Q: The target is a helix-turn-helix protein from Anaerovibrio: MSVFSSLIKECRLNQKLSIRSAATLIGISYTYLNNLEKGLDKSTGTINKPTPETLKLISSAYHLEYSYLLELWGYLAKSDLEVSPKVQELLTTCKGFTDKDIDLVIEFAKYLLWKNSKET

The starting binder is a nanobody: QVQLVESGGGLVQAGGSLRLSCAASGRTIRGLRVGWFRQAQGKEREFVATINWNGRRIYYTNSVKGRFTISRDDATNTVYLQMNSLKPEDTAIYYCAAGGNLYYSGYYREEEYNYWGQGTQVTVSS

This is the structural model for those sequences.
């Protein structure tokens, strides 16, 4: 039984949830959760790697760090997804910007760095 | 289902040291973020320190940086706060907090943590 499968089973049992109740809480099918908890004991086939979206749902339901679940499945080779709320807001705001727009944001950030260094 | 119990508080002279422990039971802390918060009399509870699941991302509030060290031992299900060079301003009830969906931010906000201890008093005399 993999570390991931053991972990999510332990989390479910700690909250005293049936597989059906836990699947509803997470927002995935009963069958899918059952397969995830059984792990890779089916050595003749690969268990479909859960998507980052599925791992996010599990992290929310079980109060686990999302970056931990991502790393268990190899999504984060050098994960540091923890930034300040303001930096996170900036990243979200810039999602969908063109490279040209991003260049302008970078130039303004460089200006602020220069300005702040002169004011010390 | 997680029970957090803080210990190690007490009365100490300014400049002294204390080591707080947060013992977890009912569930492993493996995969959880753990933080320390404190509340001085008449003030709102404030963030002190946090440590992520693998111990590589540690943050402190500015007033304790360089004096306090947070650590975790998942094998004993315990988190520690080593407090050195204590000041009267550090006098507070210290709370251990764990859990939460913190994948981008929020480590300093108490509403992002799902499990809380009852707290341990730290008093630093001048």
């Amino acid at each position: 039984m993999s570390v991931f499968s053991s972990l999510i089973k332990e989390c479910r049992l700690n909250q005293k949830l049936s597989i059906r109740s836990a699947a509803t809480l997470i927002g995935i099918s009963y069958t899918y959760l059952n397969n995830l908890e059984k792990g890779l004991d089916k050595s003749t086939g690969t268990i479909n790697k859960p998507t980052p979206e599925t791992l996010k749902l599990i992290s929310s339901a079980y109060h686990l760090e999302y970056s931990y679940l991502l790393e268990l499945w190899g999504y984060l080779a050098k994960s540091d997804l923890e930034v300040s709320p303001k930096v996170q807001e900036l990243l979200t705001t810039c999602k969908g910007f063109t490279d040209k727009d991003i260049d302008l944001v970078i130039e303004f950030a460089k200006y602020l760095l220069w300005k702040n260094s002169k004011e010390t | 289902q997680v029970q957090l119990v803080e210990s190690g508080g007490g009365l100490v002279q300014a400049g002294g040291s204390l080591r707080l422990s947060c013992a977890a039971s009912g569930r492993t802390i493996r995969g959880l973020r753990v933080g320390w918060f404190r509340q001085a009399q008449g003030k709102e509870r404030e963030f002190v320190a946090t440590i992520n699941w693998n111990g590589r991302r540690i943050y402190y509030t500015n007033s304790v940086k360089g004096r306090f060290t947070i650590s975790r031992d998942d094998a004993t299900n315990t988190v520690y706060l080593q407090m050195n060079s204590l000041k009267p301003e550090d006098t507070a009830i210290y709370y251990c907090a764990a859990g939460g969906n913190l994948y981008y931010s929020g480590y300093y906000r108490e509403e992002e943590y799902n499990y809380w201890g009852q707290g341990t008093q730290v008093t630093v005399s001048s």

Where do they meet?

A: The nanobody's CDR loops gather around the target's H63, L64 and E65 loop and neighbouring helices. Numbering is sequential along each chain, not by an antibody scheme. All structures and outcomes here are computed, not measured.

Q: Round 1 is G26T+R33D+R56Y on the binder. G26's backbone hydrogen-bonds to target N14, R33 forms salt bridges with E65 and E82, and R56 grazes E71. How does the bound state fare?

A: It is predicted to be greatly destabilised, with no reliable pose. Aspartate facing two glutamates is a plausible cause, though not isolated.

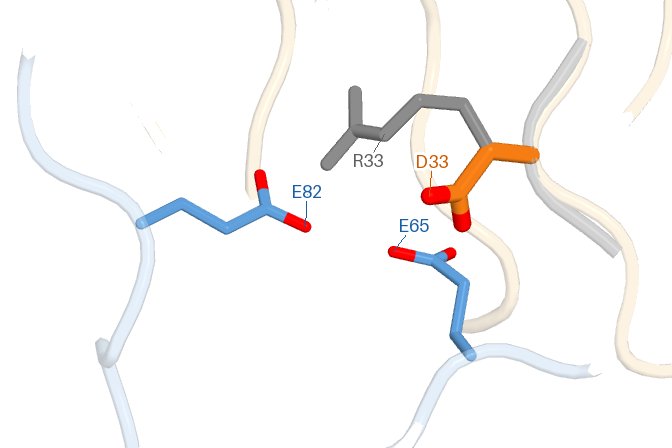
R33D on the earlier pose near E65 and E82, with the old side chain gray, the new orange and target residues blue. In every panel, a dashed line is a polar contact in that particular model; the description keeps to bonds found in a majority of the models.

Q: Round 2 is Y59N+Y103V. Y59 brushes target E82, and Y103 rests against Y66. Is binding gained or reduced?

A: Neither; predicted binding is about unchanged. N59 has no lasting contact and V103 only grazes K56, so both rings seem dispensable.

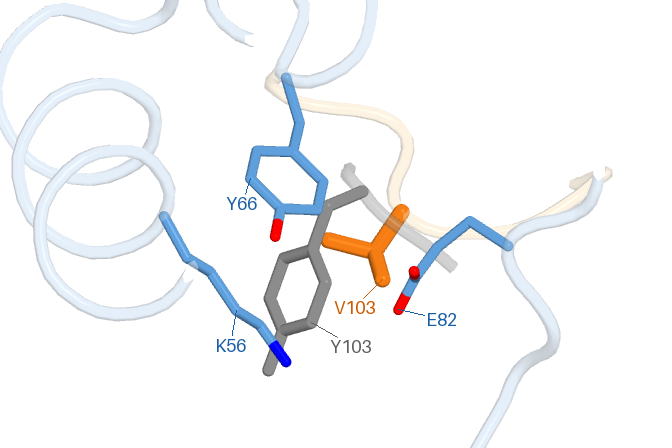
Y103V with target K56, Y66 and E82.

Q: Round 3 is N101G+L102P+Y103D, in CDR3. N101 hydrogen-bonds to target S60, L102 has no lasting contact, and Y103 meets Y66. Is this an improvement?

A: Yes, a predicted improvement, and the new incumbent. The pose shifts: G101 makes backbone hydrogen bonds with target L64 and Y66, and P102 sits against K56 and S60. D103 holds no contact, and binder L32 loosens from L64. Glycine may let the backbone approach closely, but credit belongs to the trio.

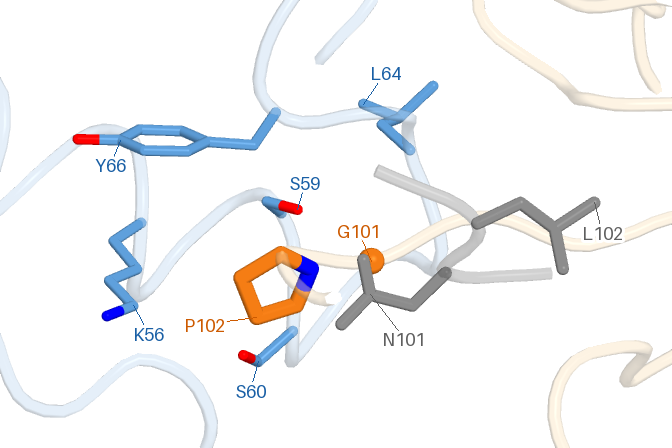
N101G+L102P with target K56, S59, S60, L64 and Y66.

Q: Round 4 is Y115L, replacing a ring that skims target Y62 and H63. What happens to complex formation?

A: It is predicted to be essentially unaffected, so the incumbent stays. L115 loses touch, and binder Q1, G26 and R27 lose contacts with target N14, while P102 gains S59. The lost contacts seem to matter little.

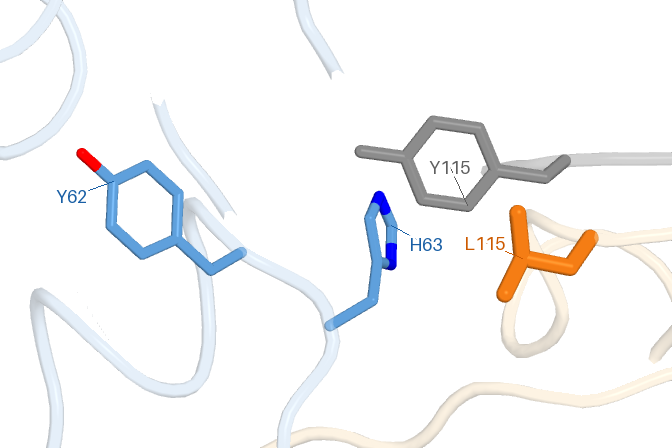
Y115L with target Y62 and H63.

Q: Round 5 is G99Y+Y104W+Y115N. G99 lightly touches target H63 and E65, Y104 touches S67, and Y115 skims Y62 and H63. What is the impact on the bound state?

A: It is heavily destabilised in the prediction, with no dependable pose. Tyrosine at 99 may crowd the target loop, though the other substitutions could contribute.

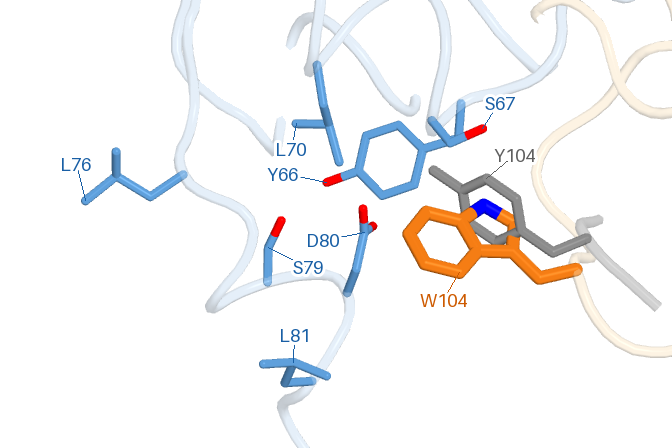
Y104W with target Y66, S67, L70 and nearby residues.

Q: Round 6 is R30S+G100P+G101N. R30 brushes target L7, L64 and Y68, while the glycines bond backbone to backbone, G100 with H63 and G101 with L64 and Y66. Is binding gained or reduced?

A: Sharply reduced, as modelled, and no pose is trustworthy. Proline lacks a backbone NH and restricts the chain, so it may disrupt this pairing.

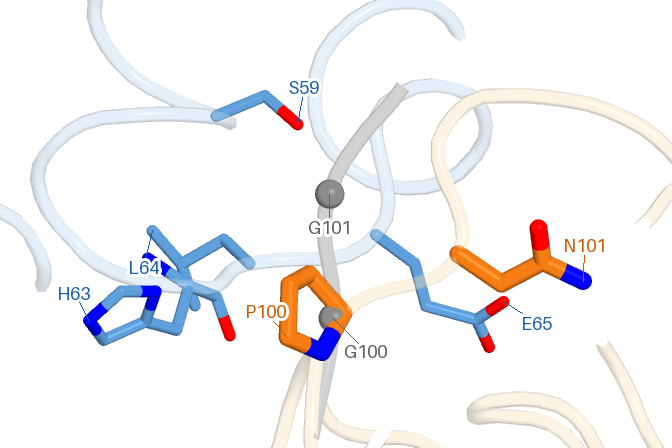
G100P+G101N on the earlier pose, with target S59, H63, L64 and E65.

Q: Round 7 is R57K+Y59E, at CDR2 positions now without lasting target contact. Does it beat the incumbent?

A: No, it is predicted to be on par. K57 just reaches target E82 and E59 stays free, suggesting a tolerant edge.

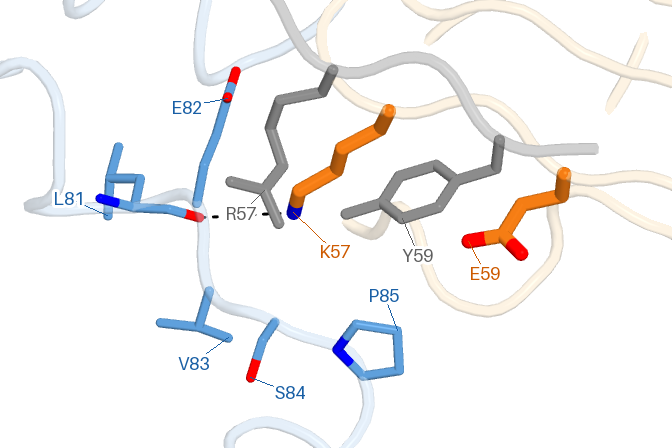
R57K+Y59E with target L81 through P85.

Q: Round 8 is L32D+G100I+S105N. L32 grazes the target's H63 to E65 loop, G100 bonds to H63's backbone, and S105 is uninvolved. What is expected for complex formation?

A: It is predicted to be strongly disfavoured, with no credible pose. Isoleucine may not fit at 100, and aspartate near target E65 may be repelled.

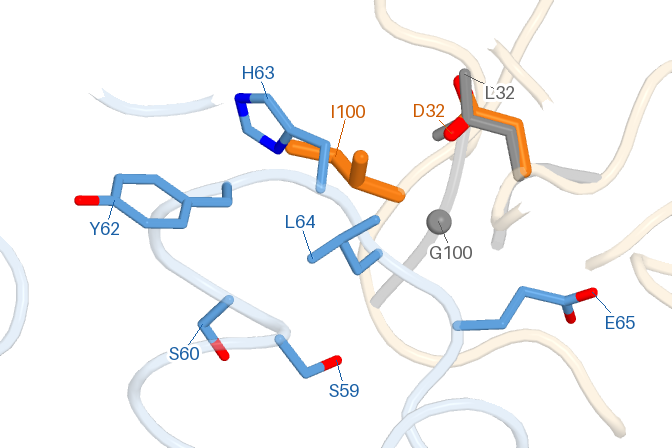
G100I+L32D on the earlier pose, with target S59, S60 and Y62 through E65.

Q: Round 9 is P102V, replacing the proline against target K56 and S60. How does the bound state respond?

A: It is about unaltered in the prediction, and proline stays. V102 contacts K56 and Y66, so another compact nonpolar side chain apparently serves.

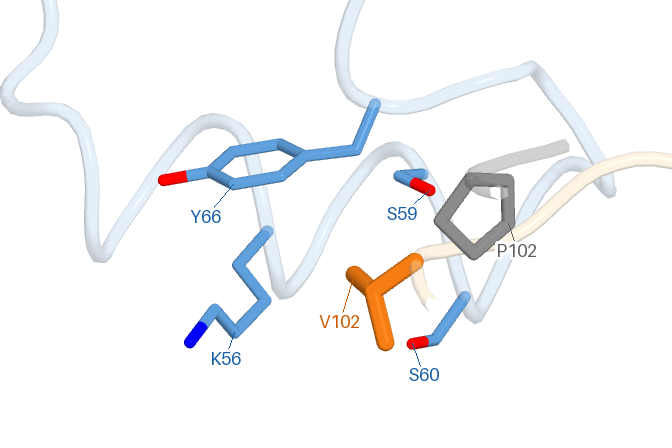
P102V with target K56, S59, S60 and Y66.

Q: Round 10 is R57I+G101I+N114W. R57 is free, G101 pairs with the backbone of target L64 and Y66, and N114 lies against H63. Is binding gained or reduced?

A: Predicted binding is reduced, and the pose shifts. W114 hydrogen-bonds to H63 and binder L32 regains L64, but I57 and I101 hold no contacts, and P102 leaves S60. Losing glycine's backbone bonds probably outweighs the gains.

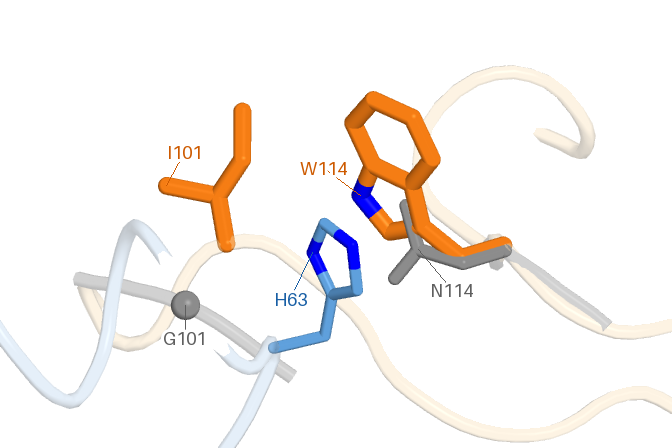
G101I+N114W near target H63, with the old binder laid onto the new pose.

Q: Round 11 is N54S+G106L+R109K, all at positions without lasting target contact. Is this an improvement?

A: No, it is computed to be level with the incumbent. The replacements also stay clear of the target, which likely explains it.

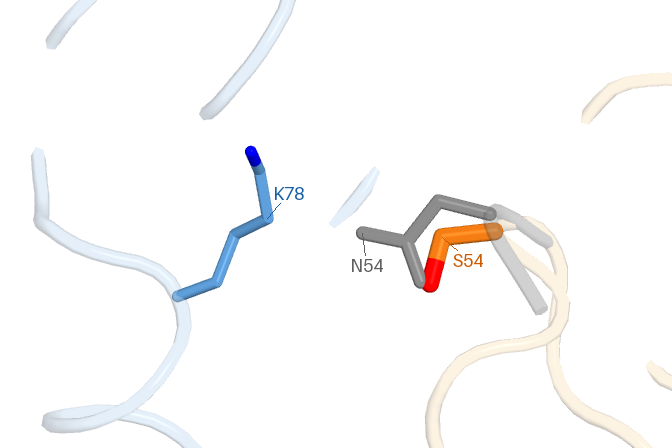
N54S with target K78.

Q: Round 12 is G31A+L32Q, in CDR1. G31 pairs with target E65's backbone, and L32 grazes H63 to E65. What happens to complex formation?

A: It is predicted to be favoured, and this becomes the incumbent. A31 keeps the backbone bond and nestles against target L64 and Y68, while Q32 hydrogen-bonds to H63's backbone. Binder R27, R30 and P102 gain contacts with E10, Y68 and S59 respectively, though G100 loses its H63 bond. The methyl probably fills a nonpolar gap while the amide supplies a polar partner; neither is tested alone.

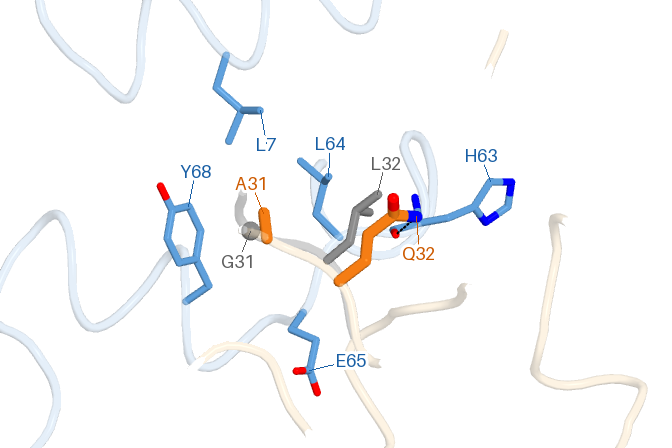
G31A+L32Q with target L7, H63, L64, E65 and Y68.

Q: Round 13 is A31G+Q32L+G101N. A31 meets target L64, E65 and Y68, Q32 bonds to H63, and G101 bonds to L64 and Y66. What is the impact on the bound state?

A: It is predicted to be destabilised. G31 keeps only the E65 bond, L32 rests on L64, and N101 makes merely glancing contacts. G100 recovers its H63 bond, but the previous round's gains vanish along with G101's bonds, which probably accounts for the decline.

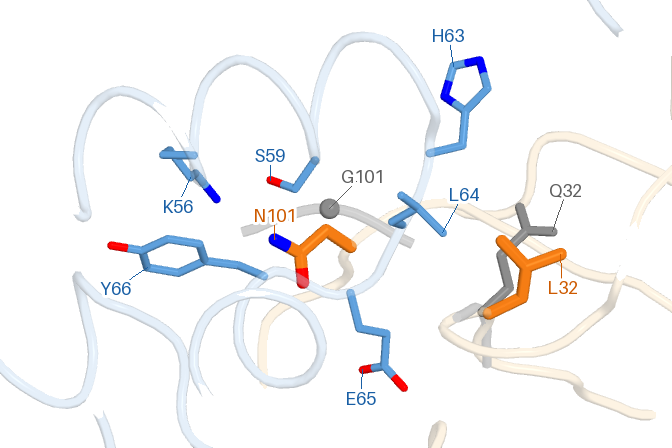
G101N+Q32L with target K56, S59 and H63 through Y66, the old binder laid onto the new pose.

Q: Round 14 is T28N+W53L+N114S. T28 brushes target E10, and N114 hydrogen-bonds to H63. W53 spans E65, S67, Y68 and E71, bonding to the first two. Is binding gained or reduced?

A: Greatly reduced in the prediction, leaving no reliable pose. Leucine can match neither tryptophan's broad face nor its ring NH, making W53L the likeliest cause, though not an isolated one.

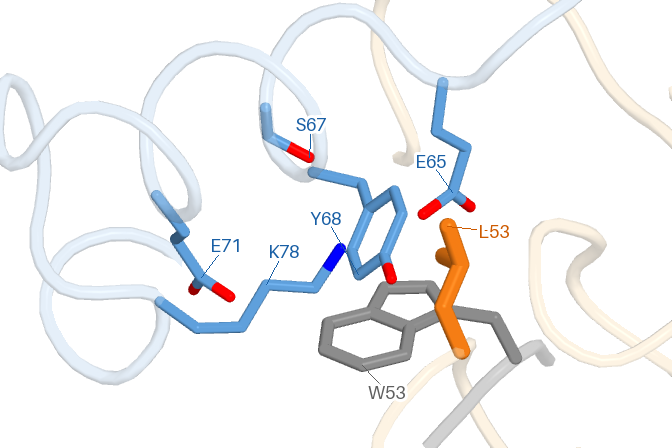
W53L with target E65, S67, Y68, E71 and K78.

Q: Round 15 is R33N alone. R33 lies along target E65 and forms a salt bridge with it. Does this beat the incumbent?

A: No, it is a large predicted step backward, without a dependable pose. Short, neutral asparagine presumably lacks the reach and charge that suit E65.

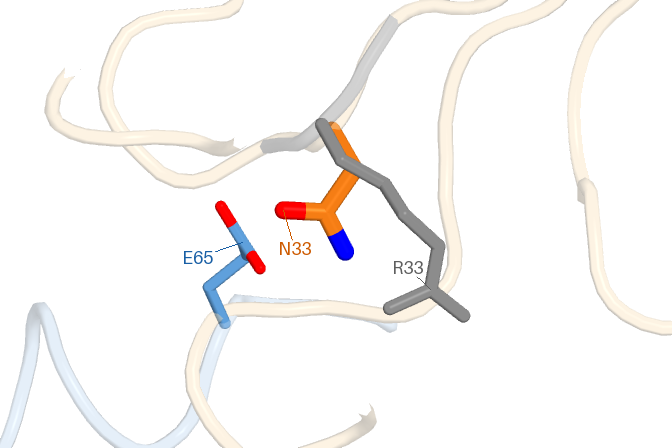
R33N on the earlier pose, with target E65.

Q: Round 16 is R33K, replacing that same partner of target E65. What is expected for complex formation?

A: It is predicted to be favoured, giving a new incumbent. K33 lies along E65 and hydrogen-bonds to it through its own backbone, though no salt bridge appears. Binder R27 and T28 gain hydrogen bonds to E10 and A31 reaches L7, while G26's bond to N14 and R27's packing against E10 and C11 go. Lysine keeps length and charge, and its slimmer tip may let CDR1 settle better.

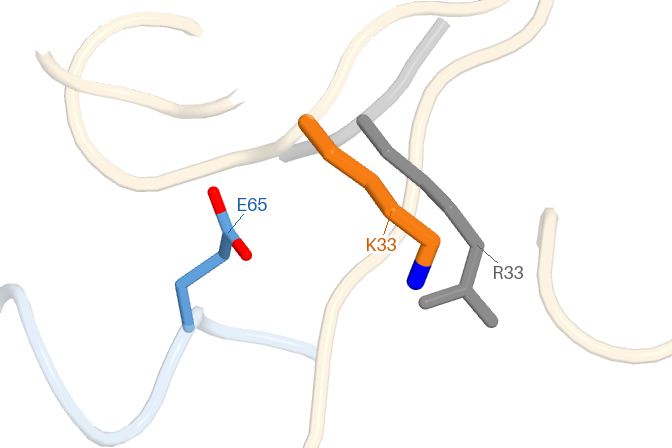
R33K with target E65.

Q: Round 17 is R57Y+G101F+S105R. R57 now meets target E82, S105 meets P85, and G101's backbone bonds to S59, L64 and Y66. How does the bound state fare?

A: It is predicted to be greatly destabilised. The pose shifts, none of the new residues holds a contact, and CDR1 reverses the previous round's contact changes. Phenylalanine probably cannot fit where glycine did, consistent with the other larger residues at 101.

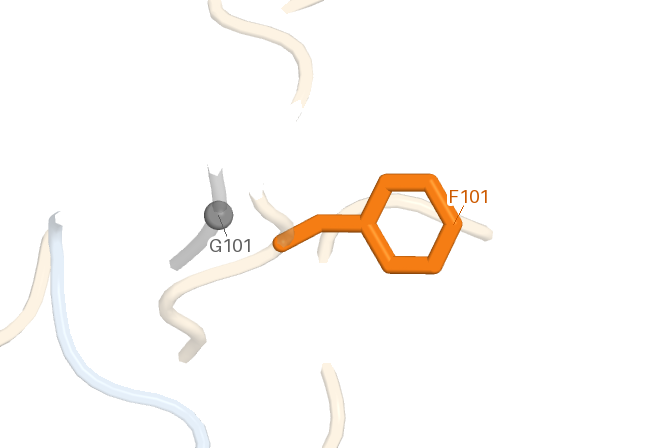
G101F with the old binder laid onto the new pose and no target residue close enough to draw.

Q: Which design is best overall?

A: The round 16 design, carrying G31A+L32Q+R33K+N101G+L102P+Y103D. It is predicted to bind far better than the start, with a confidently modelled interface: QVQLVESGGGLVQAGGSLRLSCAASGRTIRAQKVGWFRQAQGKEREFVATINWNGRRIYYTNSVKGRFTISRDDATNTVYLQMNSLKPEDTAIYYCAAGGGPDYSGYYREEEYNYWGQGTQVTVSS

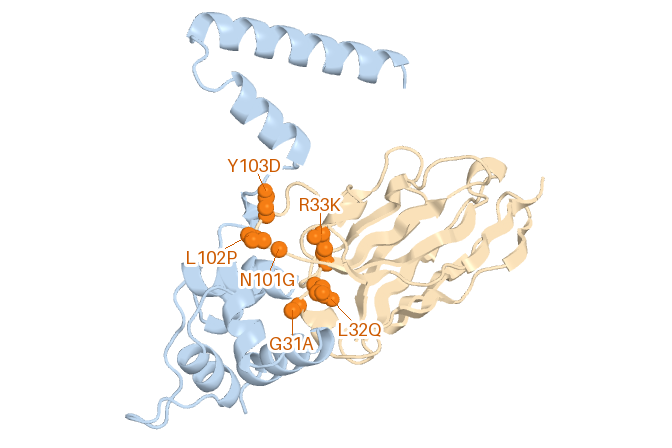
The final complex, target pale blue and binder pale orange, with side chains that differ from the start as orange spheres.

Q: What does this target want from a binder?

A: The predictions favour close backbone pairing with target H63 through Y66, using glycines at binder 100 and 101, followed by compact proline or valine against K56. In CDR1 they favour alanine at 31 against L7, L64 and Y68, together with glutamine at 32 bonding to H63, and a long, positive side chain at 33 beside E65, lysine ahead of arginine. The best design also keeps W53 across E65, S67, Y68 and E71, T28 bonding to E10, and N114 bonding to H63. Binder positions 54, 59, 106 and 109 appear tolerant.

The predictions disfavour short neutral or acidic residues at 33. Bulk at 99 to 101, aspartate at 32 and shrinking W53 also look best avoided, although those changes appear only in combinations.